An isoleucine in a loop of small ribosomal subunit protein uS9 lay against a phenylalanine and a tyrosine of a designed binder, with a cluster of the protein's own aromatic residues nearby. This bacterial protein, from candidate phyla, was the target, and the binder was a 66-residue minibinder built on two helices. Every structure described here was computed, and every verdict on binding was drawn from those models, not from measurement.

Target: MKAVQPVEKPEEKRDYIYAVGRRKSAVARVRLFTEGTGSFTVNKKSVEAYFSTFESQKIAREALEKIEAKGIYDVSAYVKGGGVAGQADAVRLGIARALVKFNEDFRKPMRASGFLTRDPRVKERKKPGLKRARRAPQFSKR

Starting binder: EDEDFSIEERRLMARIANEIAQRVVAEMKREAARNGPMSSEQAVRLFFRTYRAARRRLRELLRALR

Co-folded model of the target and the binder:
């Protein structure tokens, strides 16, 4: 029986994990609440109310769904800048980063799915293209 | 169903289930390190299997106490 005290103050202390995701001009500031019930909001609206297309809604949830955490954690994201698709990607990256901060075992699944890069179509062009042929070779003393 | 519980009860169950799942995975990693390391995929699956089992047991316990 709960309908009672509508006195939910905003300063209620909930532990959360913070991370930022960016995609082009879009920035998503993500709070992940691991003691949650599956709530997911973007700019104080439900993810369905904020993103009008199914594709953007799906993208925003992908990190949680990849590890089957749907319904377990709460997410509160604040997004700005860029277009809707960029914002959805930024949210996904922010959630993936927060998940890795929570549990390092989540890093490999997130990386394998491409959720830890700003542009998932960029295959990881880390400069060493050729491999570590030059592992820090220089200056060995003699 | 989780609708029968207050938001505070549901958050408490989540906290307990997270702690249980983290401890189970950590213990299994210690044991597996001597026989072969547990992969990240195995750890994630074990984490969420344990989390969900703990949540189910906690819901059953709370309902039985009502």
């Amino acid at each position: 029986m709960k309908a009672v005290q509508p006195v939910e103050k905003p300063e209620e202390k909930r532990d959360y994990i913070y991370a930022v995701g960016r995609r082009k001009s879009a920035v998503a500031r993500v709070r992940l609440f691991t003691e949650g019930t599956g709530s997911f909001t973007v700019n104080k609206k439900s993810v369905e109310a904020y993103f009008s297309t199914f594709e953007s809604q799906k993208i925003a949830r992908e990190a949680l769904e990849k590890i089957e955490a749907k319904g377990i954690y709460d997410v509160s994201a604040y997004v700005k800048g860029g277009g809707v698709a960029g914002q959805a990607d930024a949210v996904r990256l922010g959630i993936a980063r927060a998940l890795v901060k929570f549990n390092e075992d989540f890093r490999k699944p997130m990386r394998a799915s491409g959720f830890l890069t700003r542009d998932p179509r960029v295959k990881e062009r880390k400069k060493p293209g050729l491999k570590r042929a030059r592992r820090a070779p220089q200056f060995s003393k003699r | 169903e989780d609708e029968d519980f207050s938001i505070e009860e549901r958050r408490l169950m989540a906290r307990i289930a997270n702690e249980i799942a983290q401890r189970v995975v950590a213990e299994m990693k210690r044991e597996a390190a001597r026989n072969g390391p547990m992969s990240s995929e195995q750890a994630v699956r074990l984490f969420f299997r344990t989390y969900r089992a703990a949540r189910r047991r906690l819901r059953e316990l709370l309902r039985a106490l009502r």

The binder's first helix ran past the target's R14 and its loop from T34 to T37. The second lay across the target's I67 to Y73 and F102 to K108. Each design below altered the parent, meaning the best binder up to that point.

The first design made the change F48I in the second helix, where the phenylalanine had touched the target's I67, A69, I72, Y73 and F106. Applied to the starting binder, it yielded tighter predicted binding, and the design became the parent. I48 touched only I72, but the binder's R52 now also reached I72 and added a hydrogen bond to the backbone of the target's K70. The smaller side chain may have let the helix settle closer to this loop.

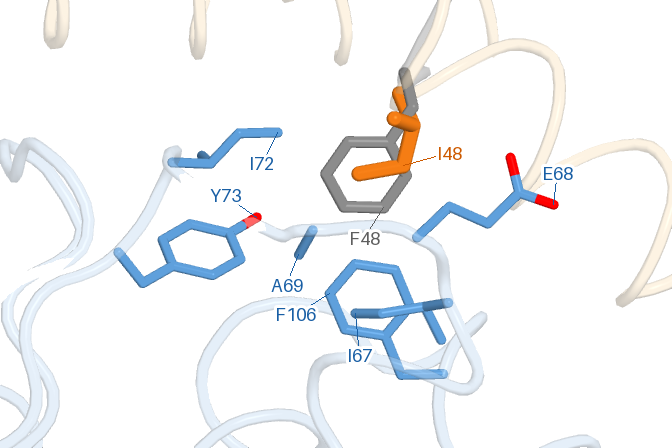
F48I beside the target's I67, A69, I72, Y73 and F106, with the old side chain gray, the new one orange and target residues blue. Only one of the repeated predictions is pictured each time, with dashes for its possible hydrogen bonds; the discussion ignores those that don't recur across predictions.

The next design combined V44M, F47S, Y51W and R52Y. V44 had rested on the target's I67, D105 and F106, F47 on F102 and F106, and Y51 and R52 on I72, with R52 also hydrogen-bonded to the backbone of E68 and K70. With these changes installed, the model proved an inferior binder. M44 traded D105 for P109, S47 only grazed N103, and W51 stayed on I72. Y52 kept the bond to E68 but lost that to K70, one possible cost among several.

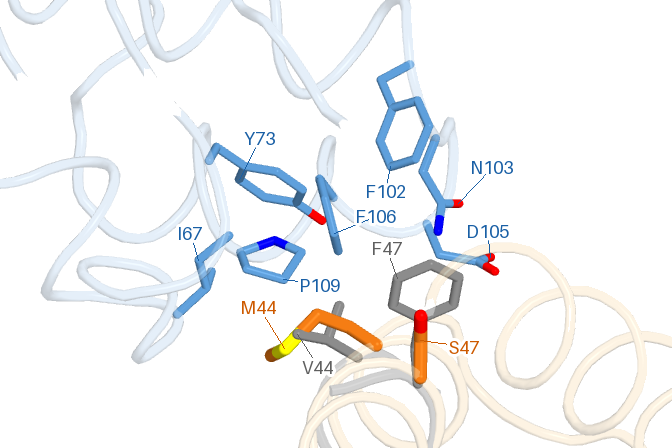
V44M and F47S near the target's I67, F102, N103, D105, F106 and P109.

D2N, S40Y, A43I and F47V came next. D2 had no lasting partner, while S40 had met the target's K108, A43 its D105, and F47 its F102 and F106. What they produced was far weaker predicted binding, with no reliable placement of the binder. Larger residues at 40 and 43 may have crowded the target's helices, though neither was tested alone here.

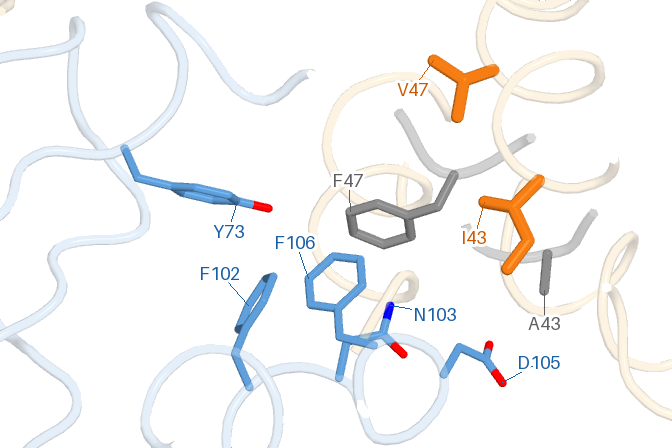
F47V and A43I, laid onto the parent's pose, near the target's F102, D105 and F106.

Another design joined R10Y, A43G, V44A and Y51E. R10 had brushed the target's T37, A43 had lain against D105, V44 against I67, D105 and F106, and Y51 against I72. This variant was predicted to be much less able to bind, and its position on the target was uncertain. Stripping nonpolar surface from the second helix and placing a charge beside I72 could both have contributed.

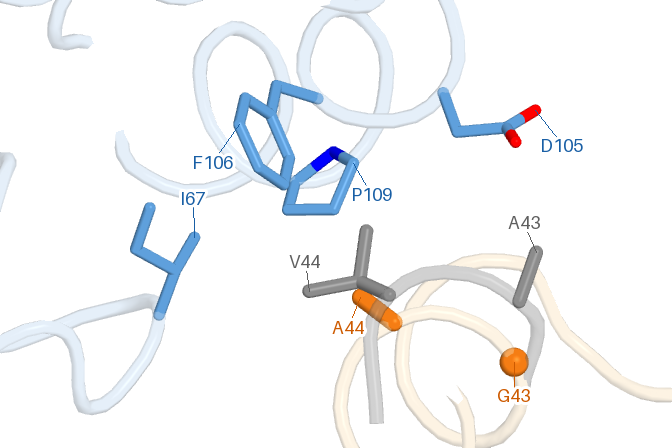
V44A and A43G, laid onto the parent's pose, near the target's I67, D105 and F106.

E1Q, S6T, R10Q and F47N were then made together. E1 and S6 had no regular partners, R10 had skimmed the target's T37, and F47 had covered F102 and F106. Modelled binding was improved, and all four changes passed into a new parent. Q10 sat more fully against T37, N47 just reached N103, and the binder's R15 regained a contact with the target's E35. No single change could be credited, but an aromatic ring at 47 appeared dispensable in this setting.

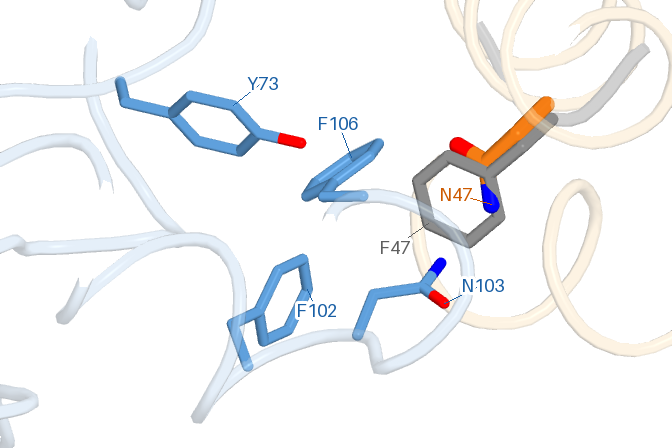
F47N near the target's Y73, F102, N103 and F106.

E3D shortened an acidic side chain in the binder's N-terminal tail, which had made no stable contact there. Its computed effect on binding was essentially null, and the parent was kept. D3 likewise had no partner and carried the same charge.

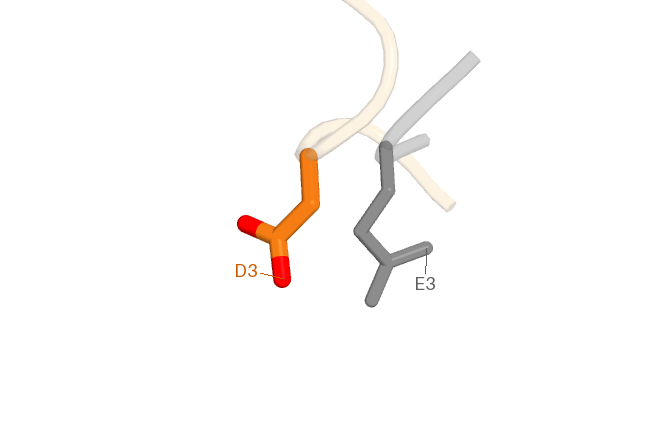
E3D, with no target residue close enough to be drawn.

R11A, N18D, V25W and K29Q all fell in the first helix. R11 had lain against the target's R14, N18 had hydrogen-bonded to the backbone of T34, V25 had grazed D105, and K29 had formed a salt bridge with D105. Together they yielded a far looser predicted binder, without a dependable docking arrangement. Aspartate lacks the donor group of asparagine, and glutamine lacks the charge of lysine, so lost polar pairings were a plausible cause.

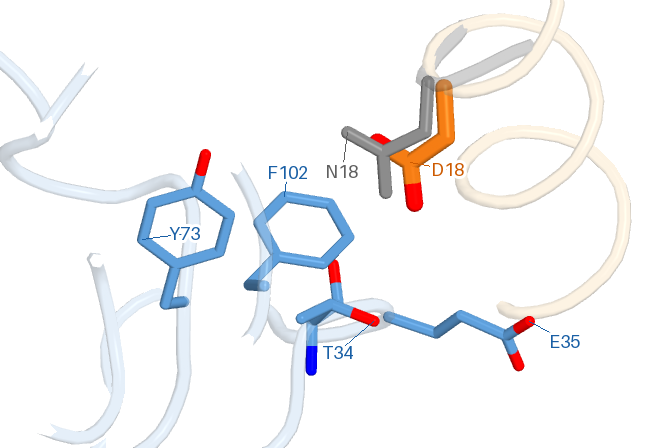
N18D, laid onto the parent's pose, near the target's T34, E35, Y73 and F102.

M28L altered a first-helix residue with no persistent target contact. With leucine installed, the design was computed to be an inferior binder. L28 found no partner either, so the contacts offered no explanation.

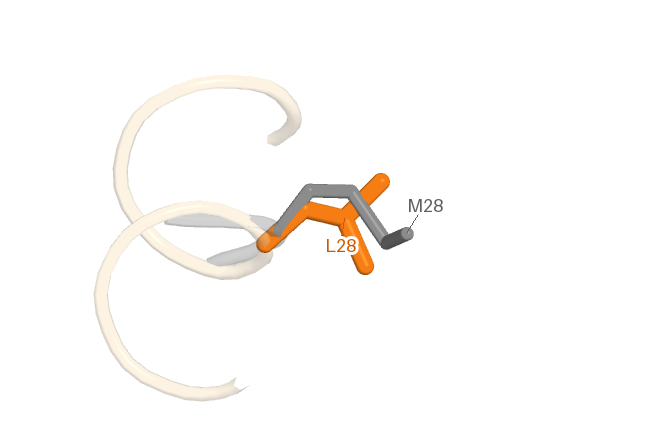
M28L, with the parent laid onto the new pose and no target residue close enough to be drawn.

Q1Y put an aromatic ring at the binder's N-terminus, where glutamine had held no consistent contact. It produced weaker binding in the model. Y1 also stayed free of the target, and the reason for the loss was unclear.

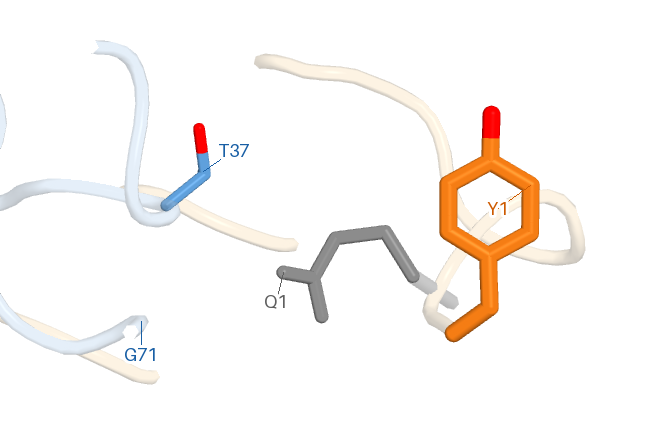
Q1Y with the target's T37 and G71.

G36N replaced a glycine in the loop between the binder's helices, a residue without a regular target partner. The variant was predicted to be better able to bind and became the parent. N36 did not engage the target, and the only new neighbors were like charges, the binder's E8 and the target's E12. An effect on the turn was conceivable, but the contacts did not account for the gain.

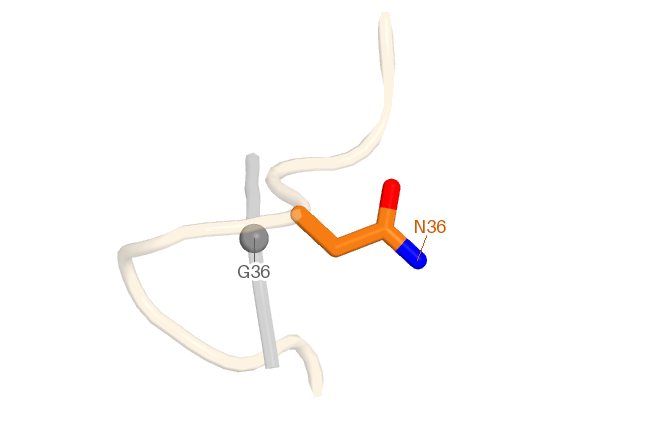
G36N, with no target residue close enough to be drawn.

R11E reversed the charge of an arginine that had lain against the target's similarly charged R14. Predicted binding was severely compromised. E11 formed a salt bridge with the target's K9 but also pressed against its acidic E35, and the binder's Q10 lost touch with T37. Repulsion from E35 may have outweighed the new ion pair.

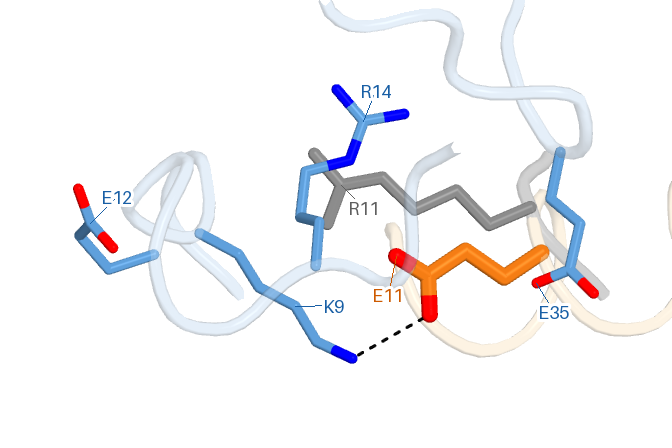
R11E among the target's K9, E12, R14 and E35.

I7P, R45A, L46A and R57L were tried as a group. Only I7 had reached the target, and then only lightly, at T37. The net effect on modelled binding was negligible, and the parent stayed. None of the new residues held a contact, and the binder's R11 left the target's R14. These peripheral positions seemed tolerant, at least in combination.

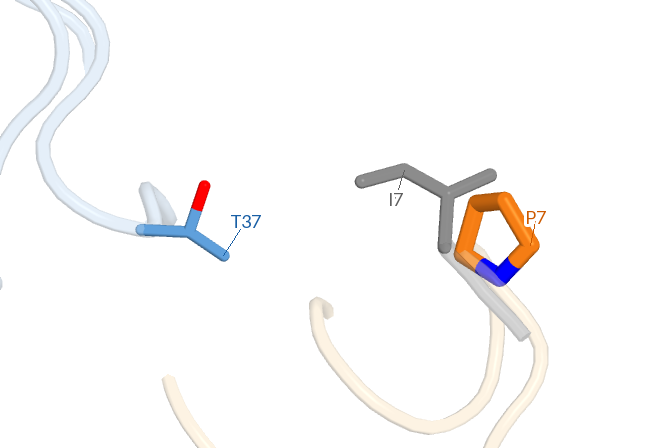
I7P near the target's T37.

The following design carried R15M, V25K, S40Q and I48E. R15 had formed a salt bridge with the target's E35, V25 had brushed D105, S40 had met K108, and I48 had rested on I72. These changes yielded much looser predicted binding, and the model could not place the binder with confidence. Removing an ion pair and setting a carboxylate against a hydrophobic residue were both likely liabilities.

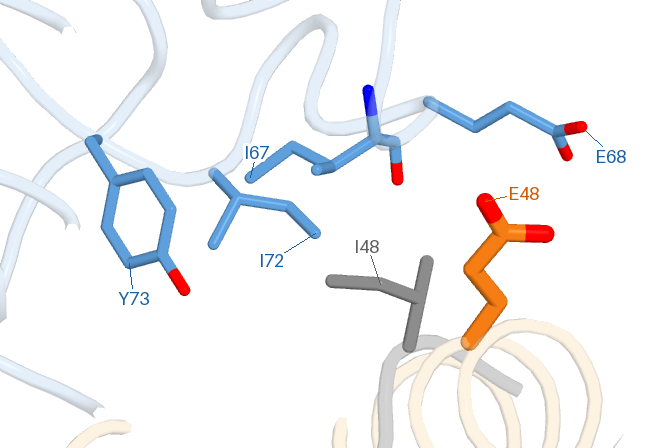
I48E, laid onto the parent's pose, near the target's I67, E68, I72 and Y73.

A43H enlarged the alanine that had sat against the target's D105. With histidine installed, the design proved a far inferior binder in the prediction. H43 still touched D105, so the contacts alone did not explain the drop. The site may have had room for little more than a methyl group, which would also fit the earlier design containing A43I.

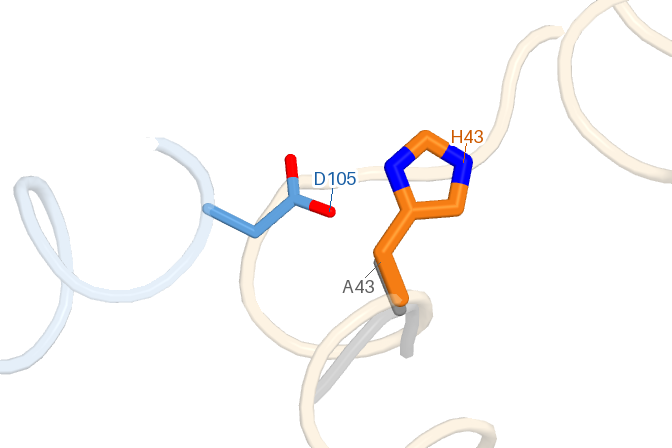
A43H beside the target's D105.

K29R, R45E, I48Y and R52L were introduced at once. K29 had paired with the target's D105, R45 had no fixed partner, I48 and R52 had touched I72, and R52 had bonded to the backbone of E68 and K70. What they produced was much weaker computed binding and an uncertain pose. Leucine could not supply those hydrogen bonds, and tyrosine restored aromatic bulk at 48, but the separate effects were unresolved.

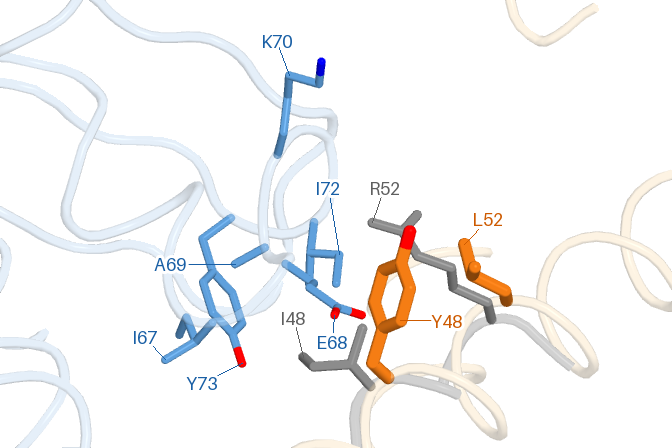
I48Y and R52L near the target's I67, E68, A69, K70, I72 and Y73.

R52E changed only the arginine that had bonded to the backbone of the target's E68 and K70 while lying on I72. The variant was expected to be less able to bind. E52 made just glancing contact with E68 and I72. A carboxylate cannot donate hydrogen bonds to backbone carbonyls, which probably contributed.

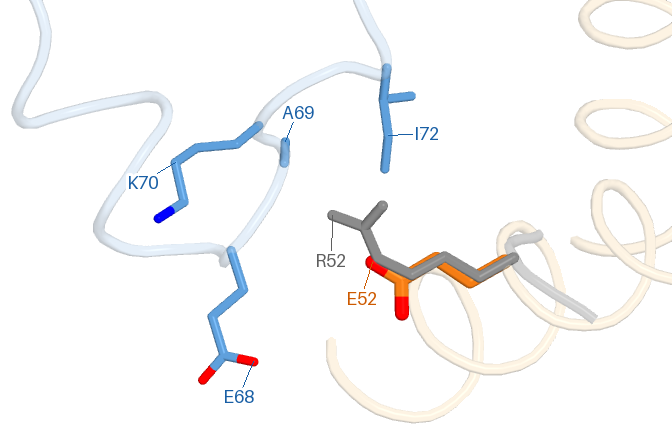
R52E near the target's E68, A69, K70 and I72.

A14I placed a branched side chain where alanine had lain against the target's E35. Modelled binding was badly compromised, and no trustworthy pose emerged. The first helix probably passed too close to this loop to admit an isoleucine.

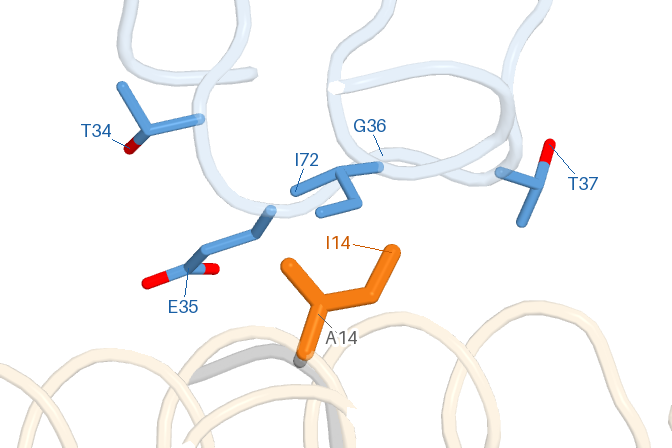
A14I, laid onto the parent's pose, near the target's T34, E35, G36 and T37.

R52H substituted histidine for the arginine that had touched the target's I72 and bonded to the backbone of E68 and K70. Its predicted effect was strongly unfavorable. H52 kept I72 but made neither hydrogen bond, presumably for lack of reach. Every replacement at 52 had given up at least one of those bonds, though the contacts did not show why histidine fared worse than glutamate.

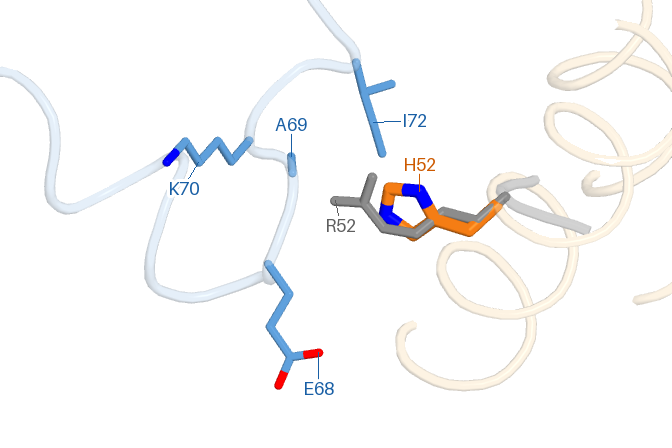
R52H near the target's E68, A69, K70 and I72.

The best design overall was the parent established by G36N, which also carried E1Q, S6T, R10Q, F47N and F48I. It was predicted to bind far better than the starting binder, with a confidently modelled interface.

Final binder: QDEDFTIEEQRLMARIANEIAQRVVAEMKREAARNNPMSSEQAVRLNIRTYRAARRRLRELLRALR

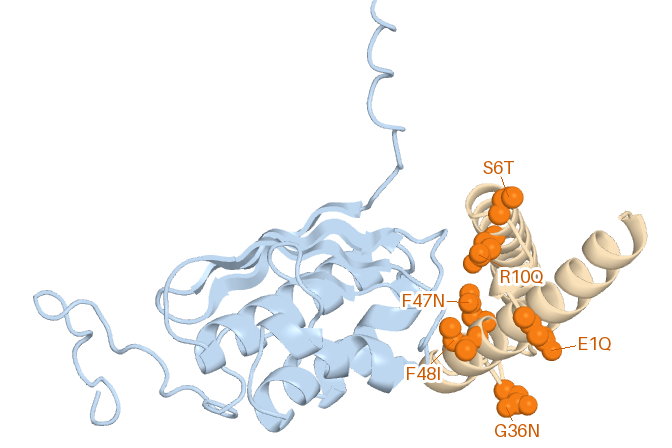
The final complex, with the target pale blue, the binder pale orange and side chains that differ from the start as orange spheres.

Against this target, the predictions favored a close fit over added bulk. On the binder's second helix, they preferred isoleucine to phenylalanine at 48, beside the target's I72, and a long, positive hydrogen-bond donor at 52, where arginine reached the backbone of E68 and K70. Alanine suited binder positions 14 and 43, facing the target's E35 and D105, and arginine was preferred to glutamate at 11.

Less certainly, because they were changed only in groups, the models supported nonpolar surface at V44 and Y51, against the target's I67, F106 and I72, a small residue at 40, and the polar links from binder R15, N18 and K29 to target E35, T34 and D105. They also favored keeping M28 and N36 in the binder, for reasons the contacts left open. The changes they argued most clearly against were larger side chains at 14 or 43, an acid at 11, and the loss of arginine at 52.